The target was a YdhG-like domain-containing protein.

Target sequence: MKAFQSNAVHSVFNHYPERYKKLLLTLRALIFDVASKTEGVGSMTETLKWGQPSYLTLETGSGTTIRLDRFGDSHVAIFFHCQTTLVDTFRTLFPELNYSKNRAIVLDPKADLPTDELSICIEMSLTYKLRKKR

Starting nanobody, numbered sequentially along the chain: QLQLVESGGGLVQAGGSLRLSCTASGSAEYMGWFRQGPGKEREFVAVIELEDGTAYYVDSVKGRFTISRDNAKNTLYLQMNSLKSEDTAVYYCAASESRRSKQLYWGKGTRVTVSS

Folding the sequences together gives this model.
Amino acid sequence: MKAFQSNAVHSVFNHYPERYKKLLLTLRALIFDVASKTEGVGSMTETLKWGQPSYLTLETGSGTTIRLDRFGDSHVAIFFHCQTTLVDTFRTLFPELNYSKNRAIVLDPKADLPTDELSICIEMSLTYKLRKKR
Amino acid sequence: QLQLVESGGGLVQAGGSLRLSCTASGSAEYMGWFRQGPGKEREFVAVIELEDGTAYYVDSVKGRFTISRDNAKNTLYLQMNSLKSEDTAVYYCAASESRRSKQLYWGKGTRVTVSS
């Protein structure tokens, strides 16, 4: 639904093999949907980091970067900043999901998408810096 | 270790409201609610970061449920409004002592039945 913000990102999505492209586009759409429904996030910035589609909260500074890519021979991953507590929190709340180290949720394109859980994980990432300690 | 005691479950008509409570025996960094409906796996409902009050909800309850806390009493609440038959479940309080913990502590659960 959302137009690509750069030809470079669009080109990366166009070159994914079809078996991954549909899931990666679905995850992209989910990131924008969660952002639009979440107070304090503002507009997403879509760019490339290390050749990967990357989603940043540059306008507001509300969260941390999310990245999307293929993973291994047959999977897709949604990547989170490894120096945060995010993946530790996700693993505690959603132990049934598949994770890689402290940096990714790993998804099988042939399996049902855990949309509710992923939406919460994305929301937590996009609001990571809004946590206030006073 | 950390003990959680729920209360507030019961029978309520569709469209009605119910408030669940959970008292923790000690400090936690975040607390939340999960639920298990008939024939379903346990699912996430909501979580709150206790220090700053930031809350996250599963989409199906957004706008209808509100999670809140009273840190002085170590008590977590779930205000459930506009209840639907699909909300019928055993509701479990859960807590983690640290964001880096790999363990949730669980209450015994409190049953909520929404009749049509």
């Amino acid at each position: 639904m959302k137009a690509f913000q750069s030809n470079a990102v669009h080109s990366v999505f166009n070159h994914y093999p079809e078996r991954y492209k549909k899931l990666l586009l679905t995850l992209r759409a989910l990131i924008f949907d969660v952002a639009s429904k979440t107070e304090g996030v503002g507009s997403m910035t879509e760019t490339l980091k290390w050749g990967q589609p990357s989603y940043l909260t540059l306008e507001t500074g509300s969260g941390t970067t999310i990245r999307l890519d293929r993973f291994g021979d047959s999977h897709v991953a949604i990547f989170f900043h490894c120096q945060t507590t995010l993946v530790d929190t996700f693993r505690t709340l959603f132990p049934e999901l598949n994770y890689s180290k402290n940096r990714a949720i790993v998804l099988d394109p042939k399996a049902d998408l855990p949309t509710d859980e992923l939406s919460i994980c994305i929301e937590m990432s996009l609001t990571y810096k809004l946590r206030k300690k006073r | 270790q950390l003990q959680l005691v729920e209360s507030g479950g019961g029978l309520v008509q569709a469209g009605g409201s119910l408030r669940l409570s959970c008292t923790a025996s000690g400090s936690a960094e975040y607390m939340g609610w999960f639920r298990q409906g008939p024939g379903k796996e346990r699912e996430f409902v909501a979580v709150i970061e206790l220090e700053d009050g930031t809350a996250y909800y599963v989409d199906s309850v957004k706008g209808r449920f509100t999670i809140s806390r009273d840190n002085a009493k170590n008590t977590l609440y779930l205000q459930m409004n506009s209840l639907k038959s699909e909300d019928t479940a055993v509701y479990y309080c859960a807590a983690s002592e640290s964001r880096r913990s790999k363990q949730l502590y669980w209450g015994k659960g409190t049953r909520v039945t929404v009749s049509s």

All structures and binding effects were computed, and none was tested experimentally.

## Mutant 1

S101W ranked worse than the starting nanobody, which remained the template. Tryptophan kept serine's backbone hydrogen bond to target Thr92, a bond requiring no particular side chain. The indole added no contact, and binder Arg99 lost its packing against target Thr85.

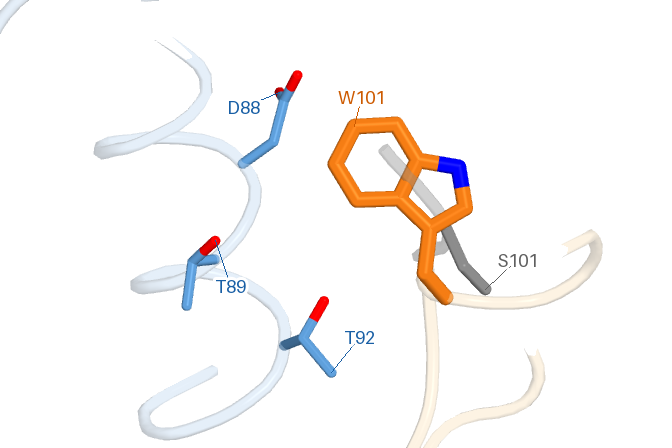
S101W with target Asp88, Thr89 and Thr92 (old side chain gray, new orange, target residues blue). These views use one predicted model apiece and draw its polar contacts as dashes; only those that persist from model to model count as bonds in the text.

## Mutant 2

E51D+Q103F greatly reduced predicted binding. Binder Glu51 had made no stable contact, and Gln103 had only grazed target Thr92. The mutant could not be placed reliably, and these sparse contacts did not explain the loss.

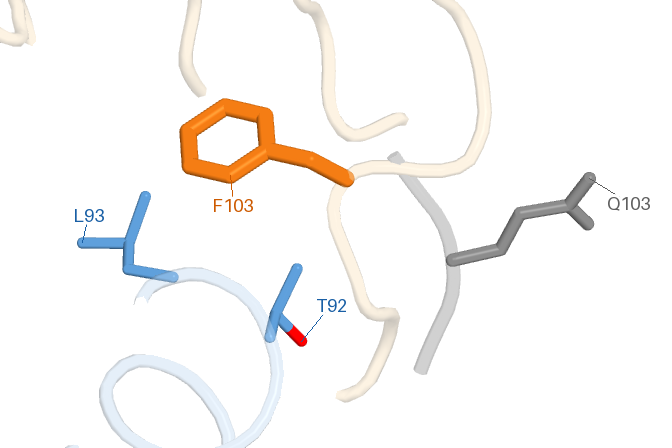
Q103F overlaid on the template's pose, with target Thr92 and Leu93.

## Mutant 3

Y56N+R99E ranked far worse, leaving the binding mode uncertain. Binder Tyr56 had rested against target Glu123 and Met124 and hydrogen-bonded to Thr127, while binder Arg99 had contacted target Thr85. Losing the ring, reversing the charge, or both could have been responsible.

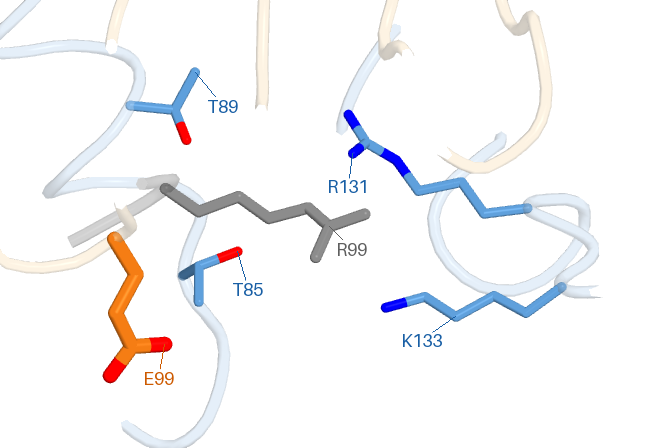
R99E overlaid on the template's pose, with target Thr85, Thr89 and Arg131.

## Mutant 4

With A55R+R99W+S101H, predicted affinity decreased sharply. Binder position 99 lost its contact with target Thr85, and position 101 its backbone hydrogen bond to target Thr92. The new Arg55 only brushed target Glu123, and a hydrogen bond gained between binder Tyr30 and target Thr89 apparently could not compensate.

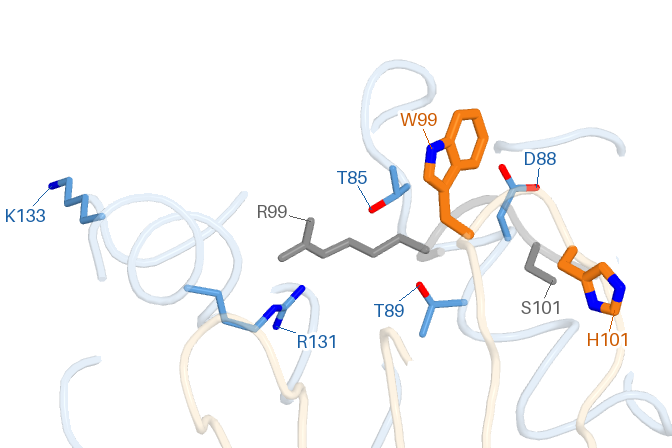
R99W+S101H with target Thr85, Asp88 and Thr89.

## Mutant 5

E49D+Y56Q+R100Y ranked far worse and gave no dependable model of the complex. It altered three contact points together: the Tyr56 ring and the salt bridges from binder Glu49 and Arg100 to target Arg131 and Asp88, respectively. Their contributions could not be separated.

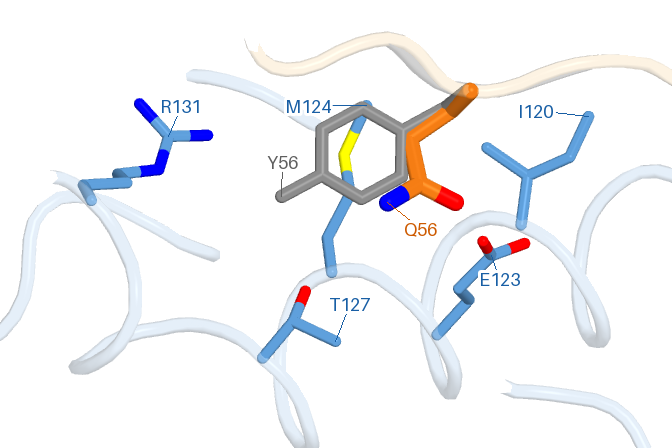
Y56Q overlaid on the template's pose, with target Glu123, Met124 and Thr127.

## Mutant 6

Predicted binding was much reduced by A55N+Y56V. Binder position 55 made no lasting contact before or after. Val56 still touched target Glu123 and Met124 but could not hydrogen-bond to Thr127, and its short side chain may have covered this helical surface poorly.

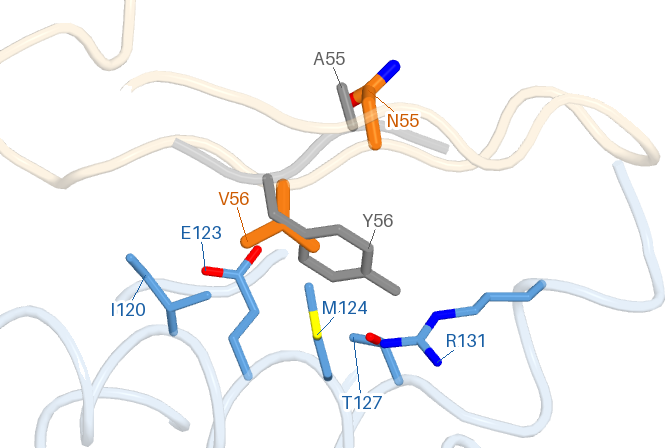
A55N+Y56V with target Glu123, Met124 and Thr127.

## Mutant 7

T54S+K102R improved predicted binding and became the template. Binder Ser54 packed against target Arg131, which threonine had scarcely touched. Whereas Lys102 had only grazed target Thr92, arginine formed a salt bridge with target Asp88 and lay against Arg91. Its broad guanidinium group may have gained enough from the acid to offset the neighboring positive charge, although neither mutation was tested alone.

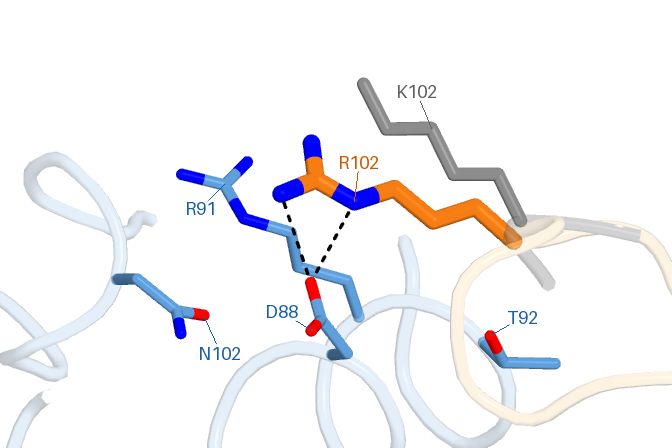
K102R with target Asp88, Arg91, Thr92 and Asn102.

## Mutant 8

Y30L increased predicted affinity and was carried forward. Tyrosine had packed against target Thr89, Thr92 and Leu93, whereas leucine only skimmed the threonines. Binder Arg99 gained packing against target Asp88 and Thr89 and a hydrogen bond to the latter, suggesting that the smaller residue let it settle onto the helix. This came despite lost contacts from binder Phe34, Tyr56 and Arg100 to target Leu93, Arg131 and Asp88, respectively.

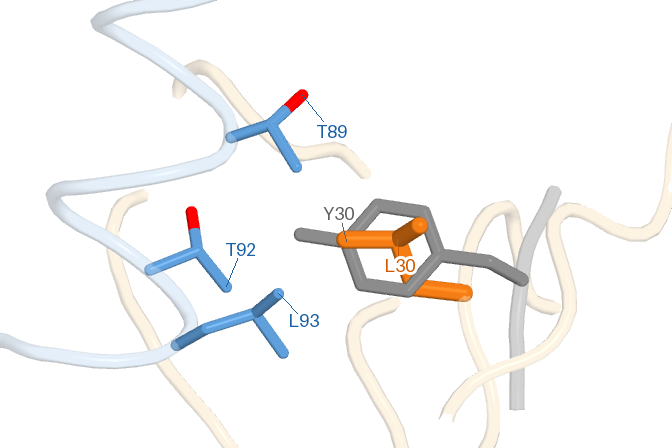
Y30L with target Thr89, Thr92 and Leu93.

## Mutant 9

E49W+Y56M+R102W left predicted binding essentially unchanged, and the template was kept. Binder Trp49 replaced the salt bridge to target Arg131 with packing against it and Met124. Binder Met56 still covered target Glu123 and Met124 but lacked the Thr127 hydrogen bond, while Trp102 hydrogen-bonded to target Asp88. The new contacts may have balanced those lost.

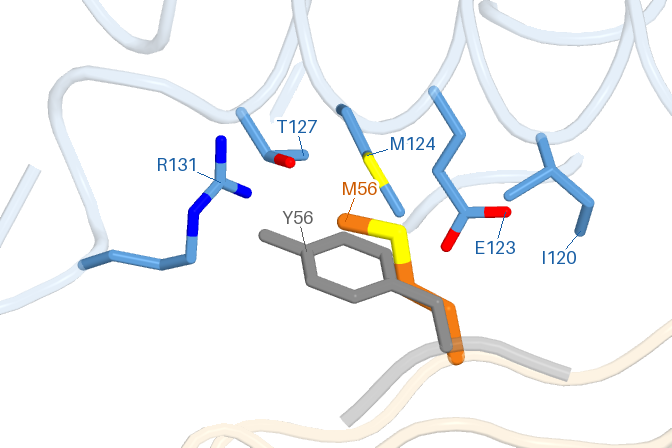
Y56M with target Glu123, Met124 and Thr127.

## Mutant 10

R99I ranked about level with the template and was not adopted. Isoleucine preserved the packing against target Asp88 and Thr89 and the backbone hydrogen bond to Thr92. Arginine's hydrogen bond to target Thr89 appeared dispensable, perhaps because removing a positive charge near target Arg131 compensated.

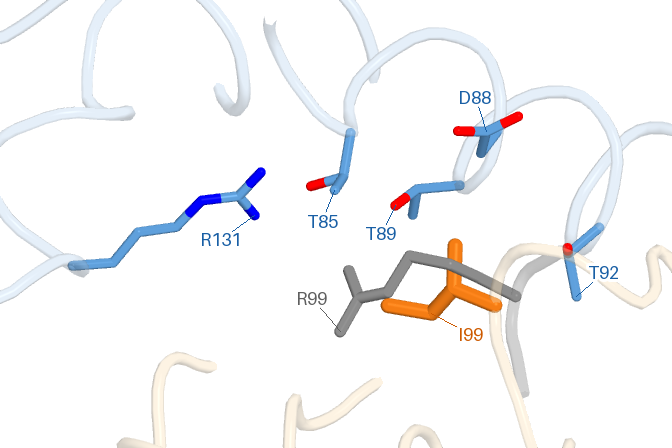
R99I with target Asp88, Thr89 and Thr92.

## Mutant 11

Predicted affinity held steady with E49D+R99V+R102G, so the template stayed. The shorter Asp49 lost the salt bridge to target Arg131, and Gly102 gave up packing against target Arg91. Binder Val99 still contacted target Asp88 and Thr89, and a restored salt bridge from binder Arg100 to target Asp88 may have offset the losses.

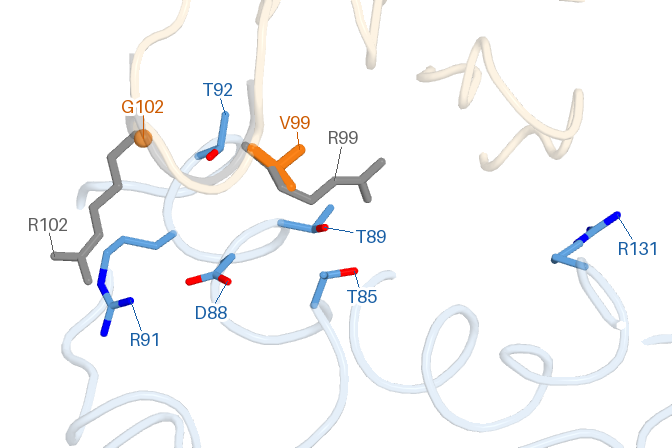
R99V+R102G with target Asp88, Thr89 and Arg91.

## Mutant 12

Q103R made no appreciable difference to predicted binding and was set aside. Like glutamine, arginine only grazed target Thr92, and its charge found no partner.

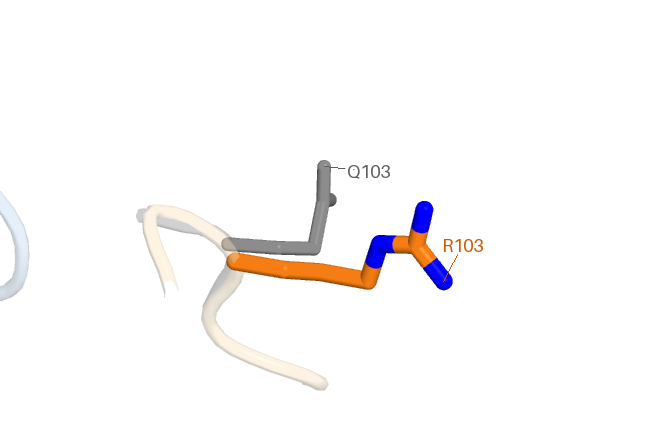
Q103R, with no target residue near enough to show.

## Mutant 13

A55T ranked about the same as the template, which was retained. Threonine just reached target Glu123, where alanine had made no stable contact. Binder Arg99 lost its packing against target Asp88 and Thr89 without evident cost.

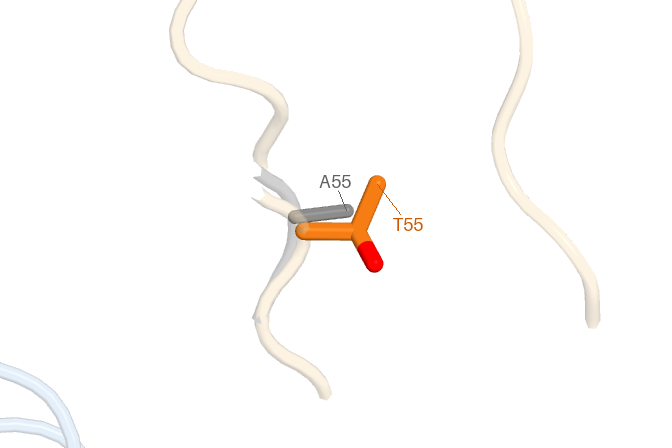
A55T, with no target residue within drawing range.

## Mutant 14

With R99H, predicted binding was effectively unchanged, as was the template. Histidine kept only the contact with target Thr85. Packing gained by binder Leu30 and Phe34 against target Leu93 may have made up the difference.

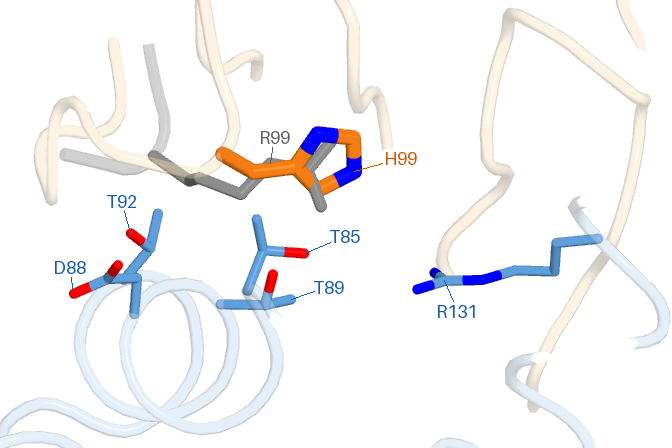
R99H with target Thr85, Asp88 and Thr89.

## Mutant 15

E49D+S54G ranked alongside the template without replacing it. Here binder Asp49 maintained the salt bridge to target Arg131, and glycine replaced a serine that touched the target only lightly in this template. Binder Tyr56 and Arg100 regained polar contacts with target Arg131 and Asp88, respectively, to no net benefit.

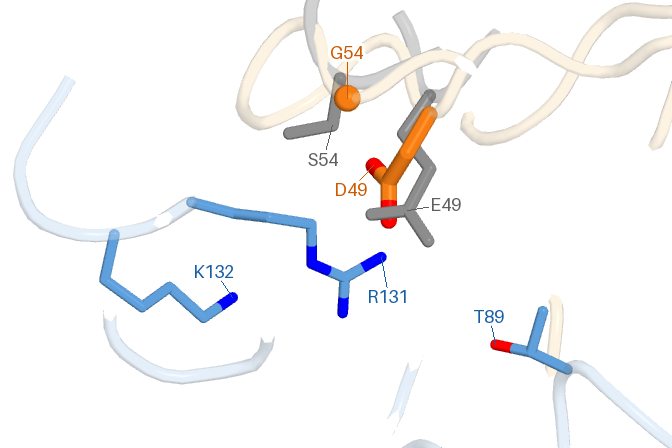
E49D+S54G with target Thr89, Arg131 and Lys132.

## Mutant 16

R99Q+R102H+L104Y greatly decreased predicted affinity. Binder Gln99 hydrogen-bonded to target Thr85 and Thr89, and His102 to target Asp88, so polar contacts were not lacking. Tyr104 extended leucine's contact with target Thr92 to Leu93, which binder Phe44 no longer touched. The larger ring may have disturbed this hydrophobic packing, though its effect was not isolated.

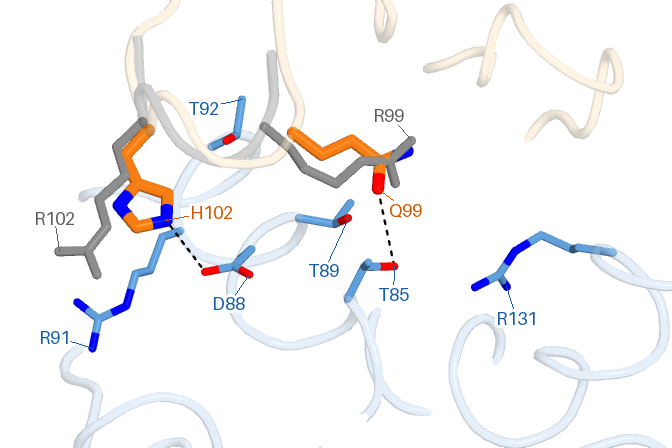
R99Q+R102H with target Thr85, Asp88, Thr89 and Arg91.

## Mutant 17

R99S+L104K ranked far worse than the template. Binder Ser99 hardly reached target Asp88 and Thr89, and Lys104 exchanged leucine's packing against target Thr92 for hydrogen bonds to the Thr92 and Leu93 backbone. Lost packing, or a charge beside a hydrophobic patch, could have accounted for the decline.

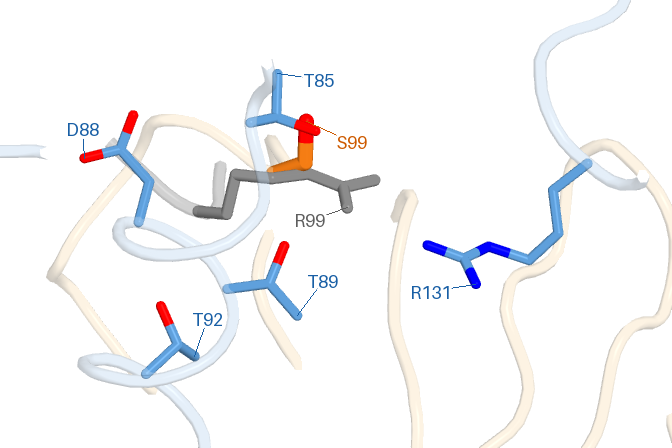
R99S with target Asp88, Thr89 and Thr92.

## Mutant 18

E49Y+R99I+Q103R improved predicted binding and became the template. Binder Tyr49 replaced the salt bridge to target Arg131 with both packing and a hydrogen bond. Ile99 lay against target Asp88 and Thr89, while Arg103 remained peripheral. Binder Leu30 and Phe34 gained contact with target Leu93, and Arg100 again paired with target Asp88. Since R99I and Q103R had each been neutral alone, E49Y was the likeliest contributor, although a joint effect remained possible.

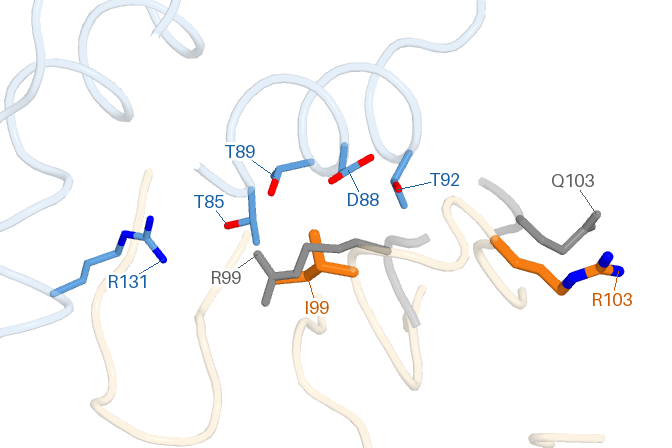
R99I+Q103R with target Asp88, Thr89 and Thr92.

## The resulting design

The best design, Y30L+E49Y+T54S+R99I+K102R+Q103R, ranked far better than the starting nanobody, and its interface was predicted with confidence.

Final sequence: QLQLVESGGGLVQAGGSLRLSCTASGSAELMGWFRQGPGKEREFVAVIYLEDGSAYYVDSVKGRFTISRDNAKNTLYLQMNSLKSEDTAVYYCAASESIRSRRLYWGKGTRVTVSS

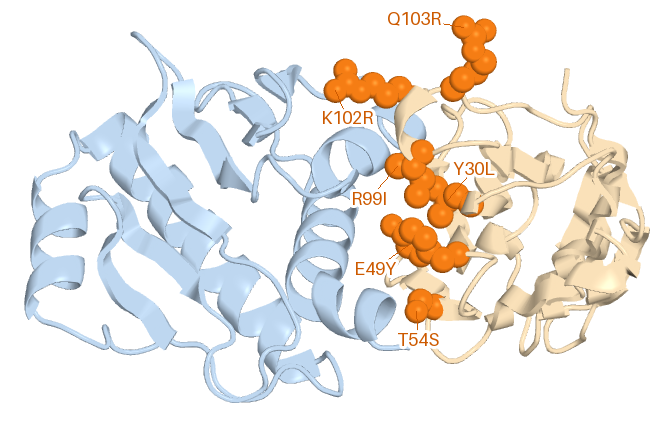
The final complex, with the target pale blue, the binder pale orange and mutated side chains as orange spheres.

On this largely helical site, the predictions favored hydrophobic packing flanked by polar contacts. Binder Leu30, Phe34, Phe44 and Val47 gathered around target Leu93, with Phe44 also reaching target Phe94 and Ile120. Binder Tyr56 covered target Glu123 and Met124 and hydrogen-bonded to Thr127. Salt bridges joined binder Lys62 to target Glu123, and binder Arg100 and Arg102 to target Asp88.

Within the binder, the models preferred leucine over tyrosine at position 30 and, less certainly, a hydrogen-bonding aromatic ring at 49 and arginine at 102. Position 99 tolerated arginine, isoleucine, valine or histidine. The predictions argued against tryptophan at 101 and, on the evidence of combined mutations only, against replacing Tyr56 with valine or a polar amide, or Leu104 with a bulkier or charged side chain.